# Side-chain swaps in a nanobody against a Chloroflexota rRNA methylase

Target, an rRNA methylase from Chloroflexota: MITSTANPRIKEIRKLRERKERQATGLFYIEGLRIVGEAVQQGARIETLISAPELLISDFGQKLVQNHLEKGGQVLEVSEQVFQSFSLKEGPQGIAAILTQKWTRLADVTAQPGDCWVVLDSVADPGNLGTILRTSDSTGCRGVILLDQSTDPYDPSCIRASMGALFSQKLVKASFDEFLQWKKSSGIGVVGTSDKAEQDYHTYEYPRNLAILMGSERQGLQPRHLELCDAVVRIPMVGISDSLNLAVATAVVLYEVFNQKQEVA

Starting nanobody, numbered sequentially along the chain: QVQLVESGGGLVQAGGSLRLSCAASGITFSNYKMGWYRQAPGKERELVAGIFWNTGLSYYADSVKGRFTISRDNAKNTVYLQMNSLKPEDTAVYYCAARRLGRGPVYYWGQGTQVTVSS

Co-folded model of the target and the binder:
């Protein structure tokens, strides 16, 4: 049992709060019964399971630790004080894990019938990204393609907002040029959103194989994005607001796509 | 057989205006996105402006936004580029392009028309 907050391994865990450390190691941190349980169920690679026995009173959580030990996995046992020193939660449950990041290369993505992807460029807010991951999962999308510069999906705020959807969704990181080539080879239909479009999002007939392209929170779609689009739709608005939050706009479009697929099925 | 024929290029003083035309034959535009692209000597071809034929949604490179306007005329099968407040940096060969939307996009290119802006 580790009882010192100065222990080198504990310092390493705290460093995973920083994007630089996550990039250098390819690791990330999750905390709590639900998200650790989801990681296990989805077959995520757990490098180290962390337990504070003084805090971990859940039978479910204790079984997660026991099962991991039985598979020969690494368990780091820590005191309550040490756990609190790296915890990101008020009232921690005494279970956390260090995992390997999972990235799907765009070149390995083969188009499948009924594909739906969310494509994002320059997403700045990890909370928006996490909410989009959650909605992408809820509507049956394959995953999210992040173009160029975006916030880190393994940021603690994104992990929290995703509510476990991080593990069910394919995460793809691609350059703009890689995506353009993949669109050509896959034949996927690309639909963007813009308040300048004439086509109503609700009446557009979405193609069976689809990528929904969303612009950034500040700039929306740029000319280079419009070059990728086969169509552009608008979400009509009647109030004094001139835009929706990015995650909300994405959800509105994804649920229209979902509804159209349910009508066919 | 698709043909795109540009016209309207020429020599113009800085601050002046030109209107380019691109007459198209052999295509039905309903599934097309039309565009103007330009290539200056020693540079890569770049987007100037695009327009979705069906909806009229248009977009512009930052370097020309507010100065250039793309438009279309269904009856004449023609795309226009109105170029105002021209600068020497706008000097290039201008190309009209048509791209079929959807699976397996196909691009058609015109032969180009020279625009030269003198200082």
């Amino acid at each position: 049992m580790i009882t010192s907050t100065a222990n080198p391994r504990i310092k390493e865990i705290r460093k995973l709060r920083e994007r630089k450390e996550r990039q250098a190691t390819g690791l990330f941190y999750i905390e709590g019964l639900r998200i650790v349980g989801e990681a296990v169920q989805q077959g995520a690679r757990i490098e180290t399971l962390i337990s504070a026995p003084e805090l971990l009173i859940s039978d479910f959580g204790q079984k997660l630790v026991q099962n991991h030990l039985e598979k020969g996995g690494q368990v780091l046992e820590v005191s309550e004080q040490v756990f609190q020193s790296f915890s990101l939660k008020e009232g921690p449950q005494g279970i956390a894990a260090i995992l390997t990041q999972k990235w799907t290369r765009l070149a390995d993505v083969t188009a499948q019938p009924g594909d739906c992807w969310v494509v994002l460029d320059s997403v700045a807010d990890p909370g928006n990204l996490g909410t989009i991951l959650r909605t992408s999962d809820s509507t049956g999308c394959r995953g999210v393609i992040l173009l160029d510069q975006s916030t880190d999906p393994y940021d603690p705020s994104c992990i929290r907002a995703s509510m476990g959807a991080l593990f069910s969704q394919k995460l793809v990181k691609a350059s703009f040029d890689e995506f353009l080539q993949w669109k050509k080879s896959s034949g996927i239909g690309v639909v963007g959103t813009s308040d300048k479009a004439e086509q109503d999002y609700h009446t557009y007939e979405y193609p069976r194989n689809l990528a929904i392209l969303m612009g950034s929170e500040r700039q929306g779609l740029q000319p280079r994005h419009l070059e990728l689009c086969d169509a552009v739709v608008r979400i009509p608005m009647v109030g004094i607001s001139d835009s929706l939050n990015l995650a909300v706009a994405t959800a509105v479009v994804l649920y229209e796509v979902f509804n159209q697929k349910q009508e066919v099925a | 057989q698709v043909q795109l024929v540009e016209s309207g290029g020429g020599l113009v003083q800085a601050g002046g205006s030109l209107r380019l035309s691109c007459a198209a034959s052999g295509i039905t535009f309903s599934n097309y996105k039309m565009g103007w692209y330009r290539q200056a000597p020693g540079k890569e071809r770049e987007l100037v402006a695009g327009i979705f034929w069906n909806t009229g949604l248009s977009y512009y490179a930052d370097s020309v936004k507010g100065r250039f306007t793309i438009s279309r005329d269904n009856a004449k099968n023609t795309v226009y580029l109105q170029m105002n407040s021209l600068k020497p940096e706008d000097t290039a060969v201008y190309y009209c392009a048509a791209r079929r939307l959807g699976r397996g996009p196909v691009y058609y290119w015109g032969q180009g028309t020279q625009v030269t802006v003198s200082s």

All structures and changes in binding here come from computation, not measurement.

## F52Y

Problem: The binder's F52, in CDR2, rests against target C229 and V232. Would ordering F52Y give me a better predicted binder than the starting design?

Solution: No, a far worse one, with no reliably modelled binding position. The added hydroxyl may be too bulky or polar for this hydrophobic patch.

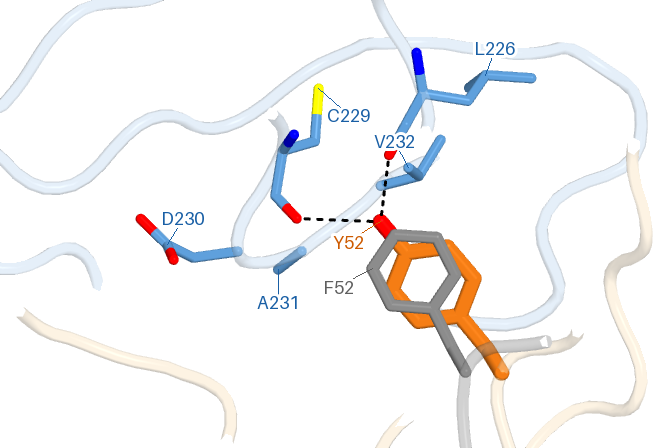
F52Y near target C229 and V232, with the old side chain gray, the new one orange and target residues blue. In every panel, a dashed line is a polar contact in that particular model; the text counts only contacts that most of the models share.

## Y59I+L101F

Problem: Consider Y59I+L101F. The binder's Y59 (CDR2) lies against target P223, L226 and E227 and hydrogen-bonds to E227, while its L101 (CDR3) touches target D230. Does the pair raise, lower or preserve predicted binding?

Solution: It lowers it sharply, leaving the mutant's placement uncertain. Isoleucine lacks tyrosine's ring and hydroxyl, but either swap could be responsible.

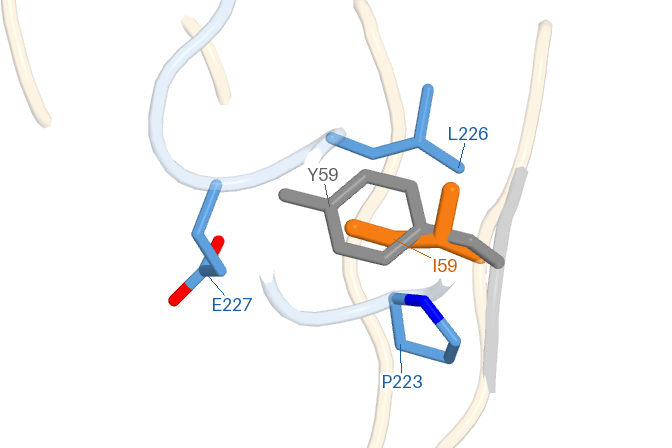
Y59I laid onto the earlier design's pose, beside target P223, L226 and E227.

## F52I

Problem: Does F52I, replacing the ring that meets target C229 and V232, weaken or strengthen predicted binding?

Solution: It weakens it greatly, and no dependable pose emerges. Isoleucine is hydrophobic too, so shape probably matters here as well.

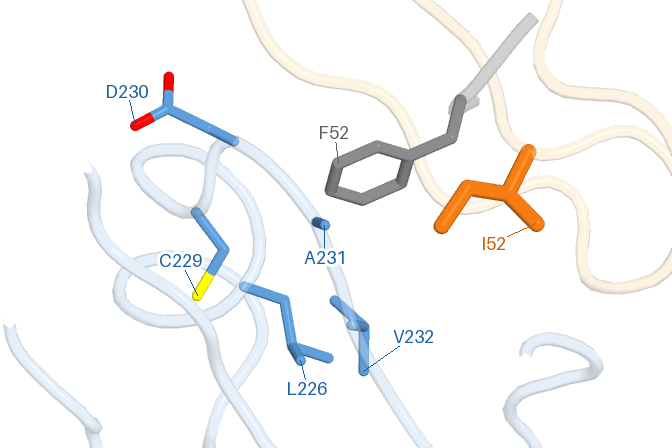
F52I near target C229 and V232.

## F52Y+L57F

Problem: The binder's F52 meets target C229 and V232, and its CDR2 neighbour L57 meets target K196 and V232. How would F52Y+L57F change predicted engagement?

Solution: It weakens engagement severely, with no convincing fit. F52Y does that alone, so this mutant says little about L57F.

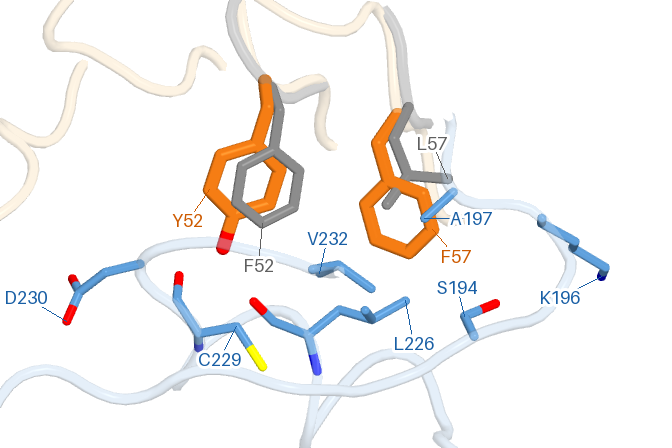
F52Y+L57F laid onto the earlier design's pose, near target K196, C229 and V232.

## T55N

Problem: The binder's T55, in CDR2, only grazes target E198. True or false: T55N changes predicted binding very little.

Solution: False; predicted binding deteriorates badly and the pose becomes uncertain. So faint a contact does not explain the loss, though threonine may help shape the loop.

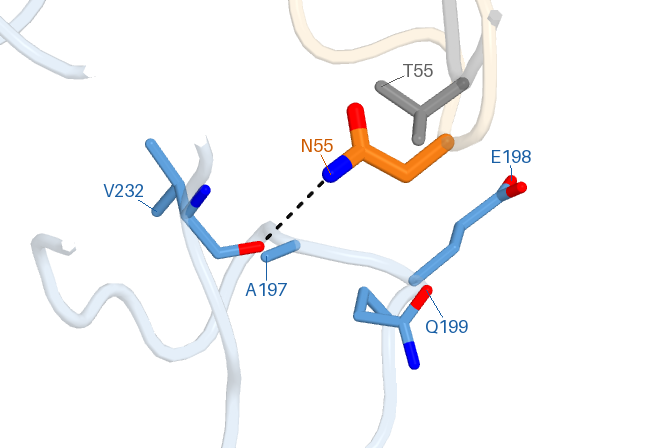
T55N near target A197, E198 and Q199.

## Y59K

Problem: The binder's Y59 covers target P223, L226 and E227. Could you tell me whether Y59K tends to improve or spoil predicted binding?

Solution: It tends to spoil it, by a wide margin, and no trustworthy pose remains. Lysine could in principle pair with E227, but its flexible chain probably cannot replace a broad ring with a hydrogen-bonding tip.

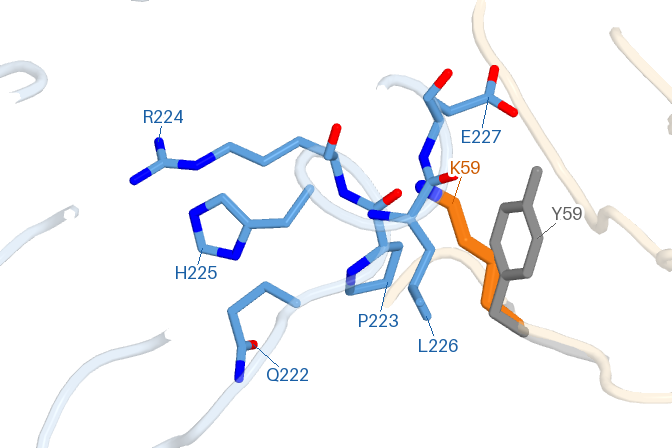
Y59K laid onto the earlier design's pose, beside target P223, L226 and E227.

## S30G

Problem: The binder's S30, in CDR1, has no lasting target contact. Would ordering S30G give me a better predicted binder?

Solution: No, a roughly equivalent one, so the starting design remains the current lead. Glycine makes no steady contact either, which likely explains the tie. Elsewhere, binder R99 gains a hydrogen bond to the backbone of target C229.

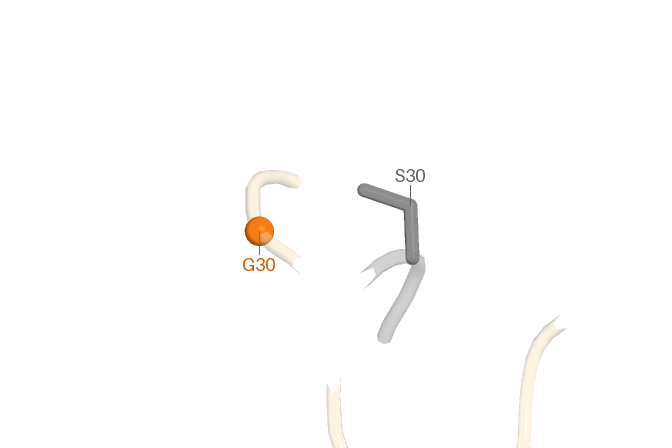
S30G with the old binder laid onto the new pose and no target residue close enough to draw.

## F52L

Problem: Consider F52L, at the binder's contact with target C229 and V232. Does it raise, lower or preserve predicted binding?

Solution: It lowers it steeply, again without a credible pose. Taken with tyrosine and isoleucine, this suggests the site needs a flat ring with no polar addition.

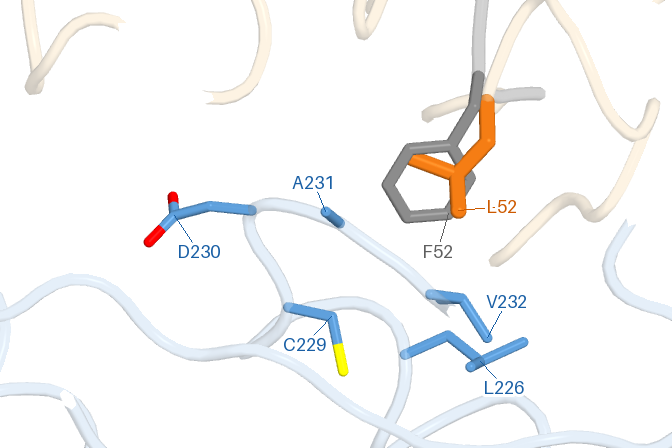
F52L near target C229 and V232.

## L57F

Problem: The binder's L57 touches target K196 and V232. Does L57F alone weaken or strengthen predicted binding?

Solution: It strengthens it, and this mutant becomes the current lead. F57 keeps those contacts and adds target S194, A197 and L226, so the larger ring probably fills space that leucine leaves open. In CDR3, binder P105 now meets target K184, while binder R103 leaves target G187.

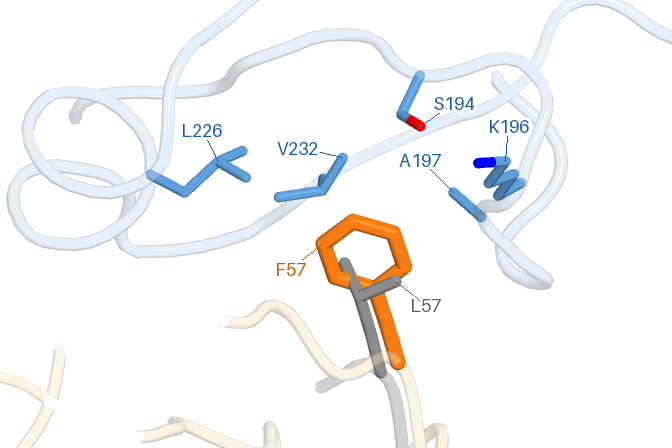
L57F among target S194, K196, A197, L226 and V232.

## R103S

Problem: In the current lead, the binder's R103 holds no steady target contact. How would R103S change predicted engagement?

Solution: It strengthens engagement, and R103S joins L57F in the current lead. Serine settles against target G187. A small, neutral residue may approach more easily than arginine, especially near the target's positive K183 and K184.

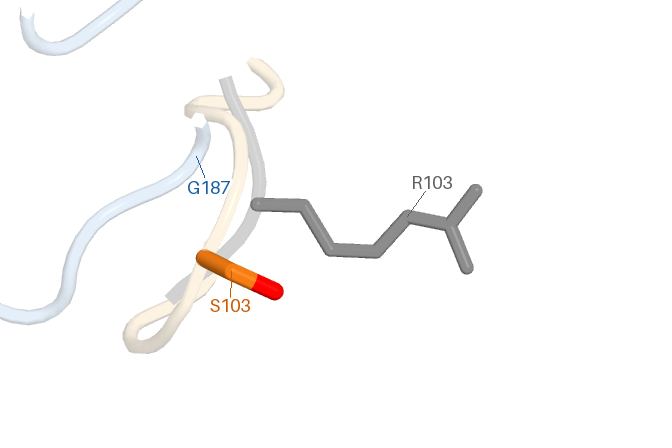
R103S beside target G187.

## P105L+V106E

Problem: In the binder's CDR3, P105 touches target K184 and V106 has no regular partner. True or false: compared with the current lead, P105L+V106E changes predicted binding very little.

Solution: False; predicted binding improves, and both swaps are carried forward. L105 nestles among target L180, K183, K184 and L228, while E106 stays free. Binder K33 trades hydrogen bonds to the backbone of target L226, E227 and C229 for packing and a salt bridge with E227. Leucine's hydrophobic reach is a plausible cause, but neither swap is tested alone.

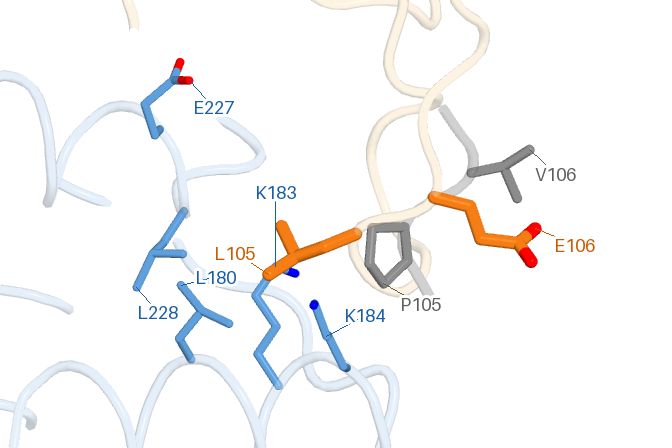
P105L+V106E near target L180, K183, K184 and L228.

## R100E

Problem: The binder's R100, in CDR3, makes no sustained target contact. Could you tell me whether R100E tends to improve or spoil predicted binding?

Solution: It seems to do neither, and the current lead stays. Glutamate finds no partner either, which is probably why the charge reversal is tolerated.

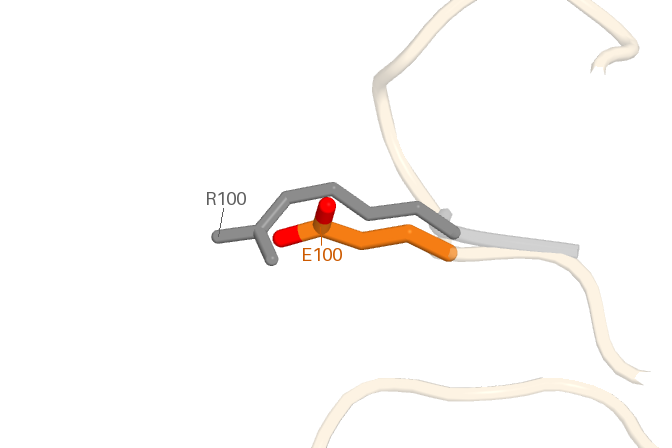
R100E, with no target residue close enough to draw.

## Y59M+L105D

Problem: The binder's Y59 contacts target P223, L226 and E227, and its L105 contacts target L180, K183, K184 and L228. Would ordering Y59M+L105D give me a better predicted binder than the current lead?

Solution: No, a far worse one. M59 loses P223 and the hydrogen bond to E227, and D105 keeps only K184. Binder Y37 also stops packing against E227, and small gains by binder K33, F52 and R99 do not compensate. Both swaps give up hydrophobic surface, so either may contribute.

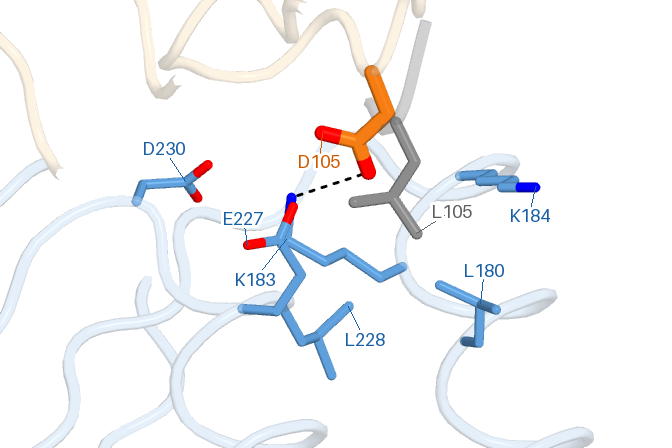
L105D near target L180, K183, K184 and L228.

## F52P+G102Y

Problem: Consider F52P+G102Y. The binder's F52 now lies against target C229, D230 and V232, and its G102 (CDR3) hydrogen-bonds to D230 through the backbone. Does the pair raise, lower or preserve predicted binding?

Solution: It lowers it heavily. Y102 keeps the backbone bond, touches target G189, P207 and D230, and hydrogen-bonds to target Y204, but P52 loses steady contact. Binder K33 reverts to its backbone bonds, and binder Y37 loses its packing against target E227. Earlier swaps make losing F52 the likelier cause, though G102Y is untested alone.

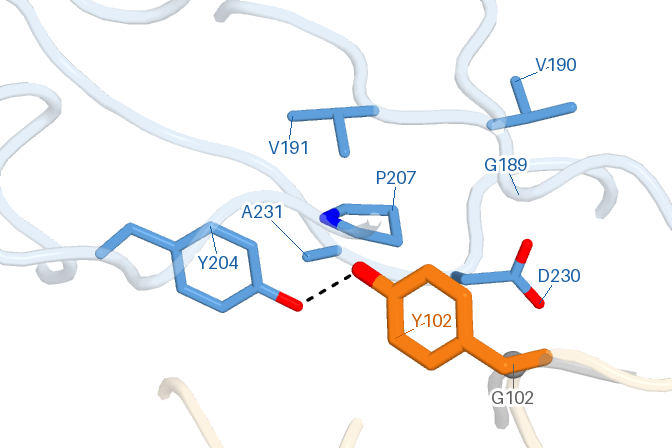
G102Y near target G189, Y204, P207 and D230.

## Y107L

Problem: The binder's Y107, in CDR3, just brushes target E227. Does Y107L weaken or strengthen predicted binding?

Solution: Neither; it holds about steady, and the swap is not kept. L107 has no lasting contact, suggesting the ring adds little. Binder K33 regains hydrogen bonds to the backbone of target L226, E227 and C229.

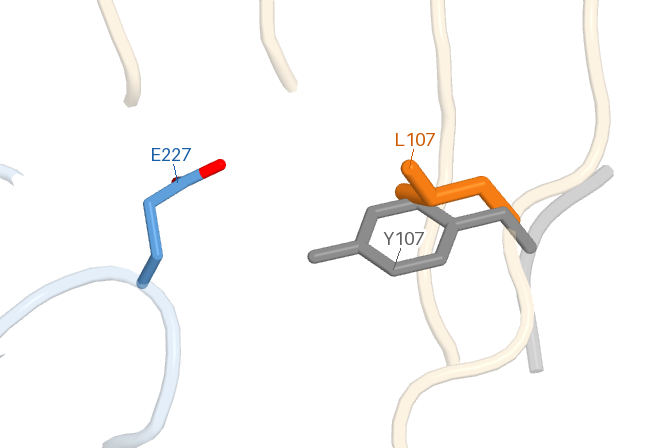
Y107L near target E227.

## The resulting design

The best design carries L57F+R103S+P105L+V106E. It is predicted to bind far better than the start, with a confidently modelled interface.

Final sequence: QVQLVESGGGLVQAGGSLRLSCAASGITFSNYKMGWYRQAPGKERELVAGIFWNTGFSYYADSVKGRFTISRDNAKNTVYLQMNSLKPEDTAVYYCAARRLGSGLEYYWGQGTQVTVSS

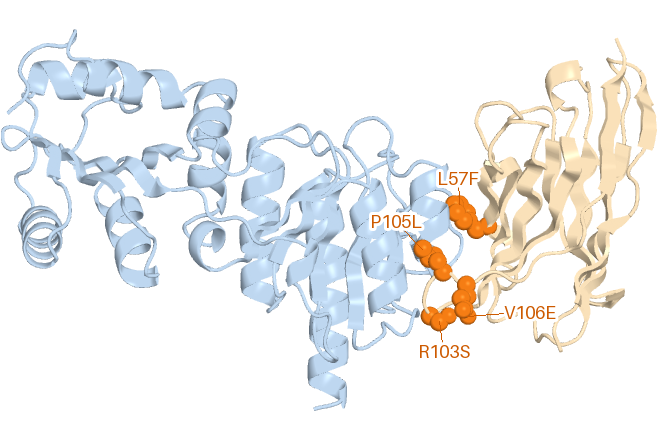
The final complex, with the target pale blue, the binder pale orange and changed side chains as orange spheres.

## What this target wants

The predictions favor an aromatic CDR2 over the target's P223 to V232 stretch. Binder position 52 prefers phenylalanine against target C229, D230 and V232. Position 57 benefits from phenylalanine reaching target S194, K196, A197, L226 and V232, and position 59 suits tyrosine, which covers target P223 and L226 and hydrogen-bonds to E227.

The target's acidic residues have polar partners in the model, though these are not tested by swaps. Target E227 forms a salt bridge with binder K33 and a hydrogen bond with framework Y37. Target D230 pairs with binder R99 and the backbone of G102.

In CDR3, the predictions favor a small, neutral serine at 103, whose backbone bonds to target K183 in the final model. They also favor leucine at 105, against target L180, K183, K184 and L228, at least alongside E106.

Binder positions 30, 100 and 107 tolerate the swaps tried. The predictions argue against replacing F52 or Y59, against T55N and, less certainly, against aspartate at 105.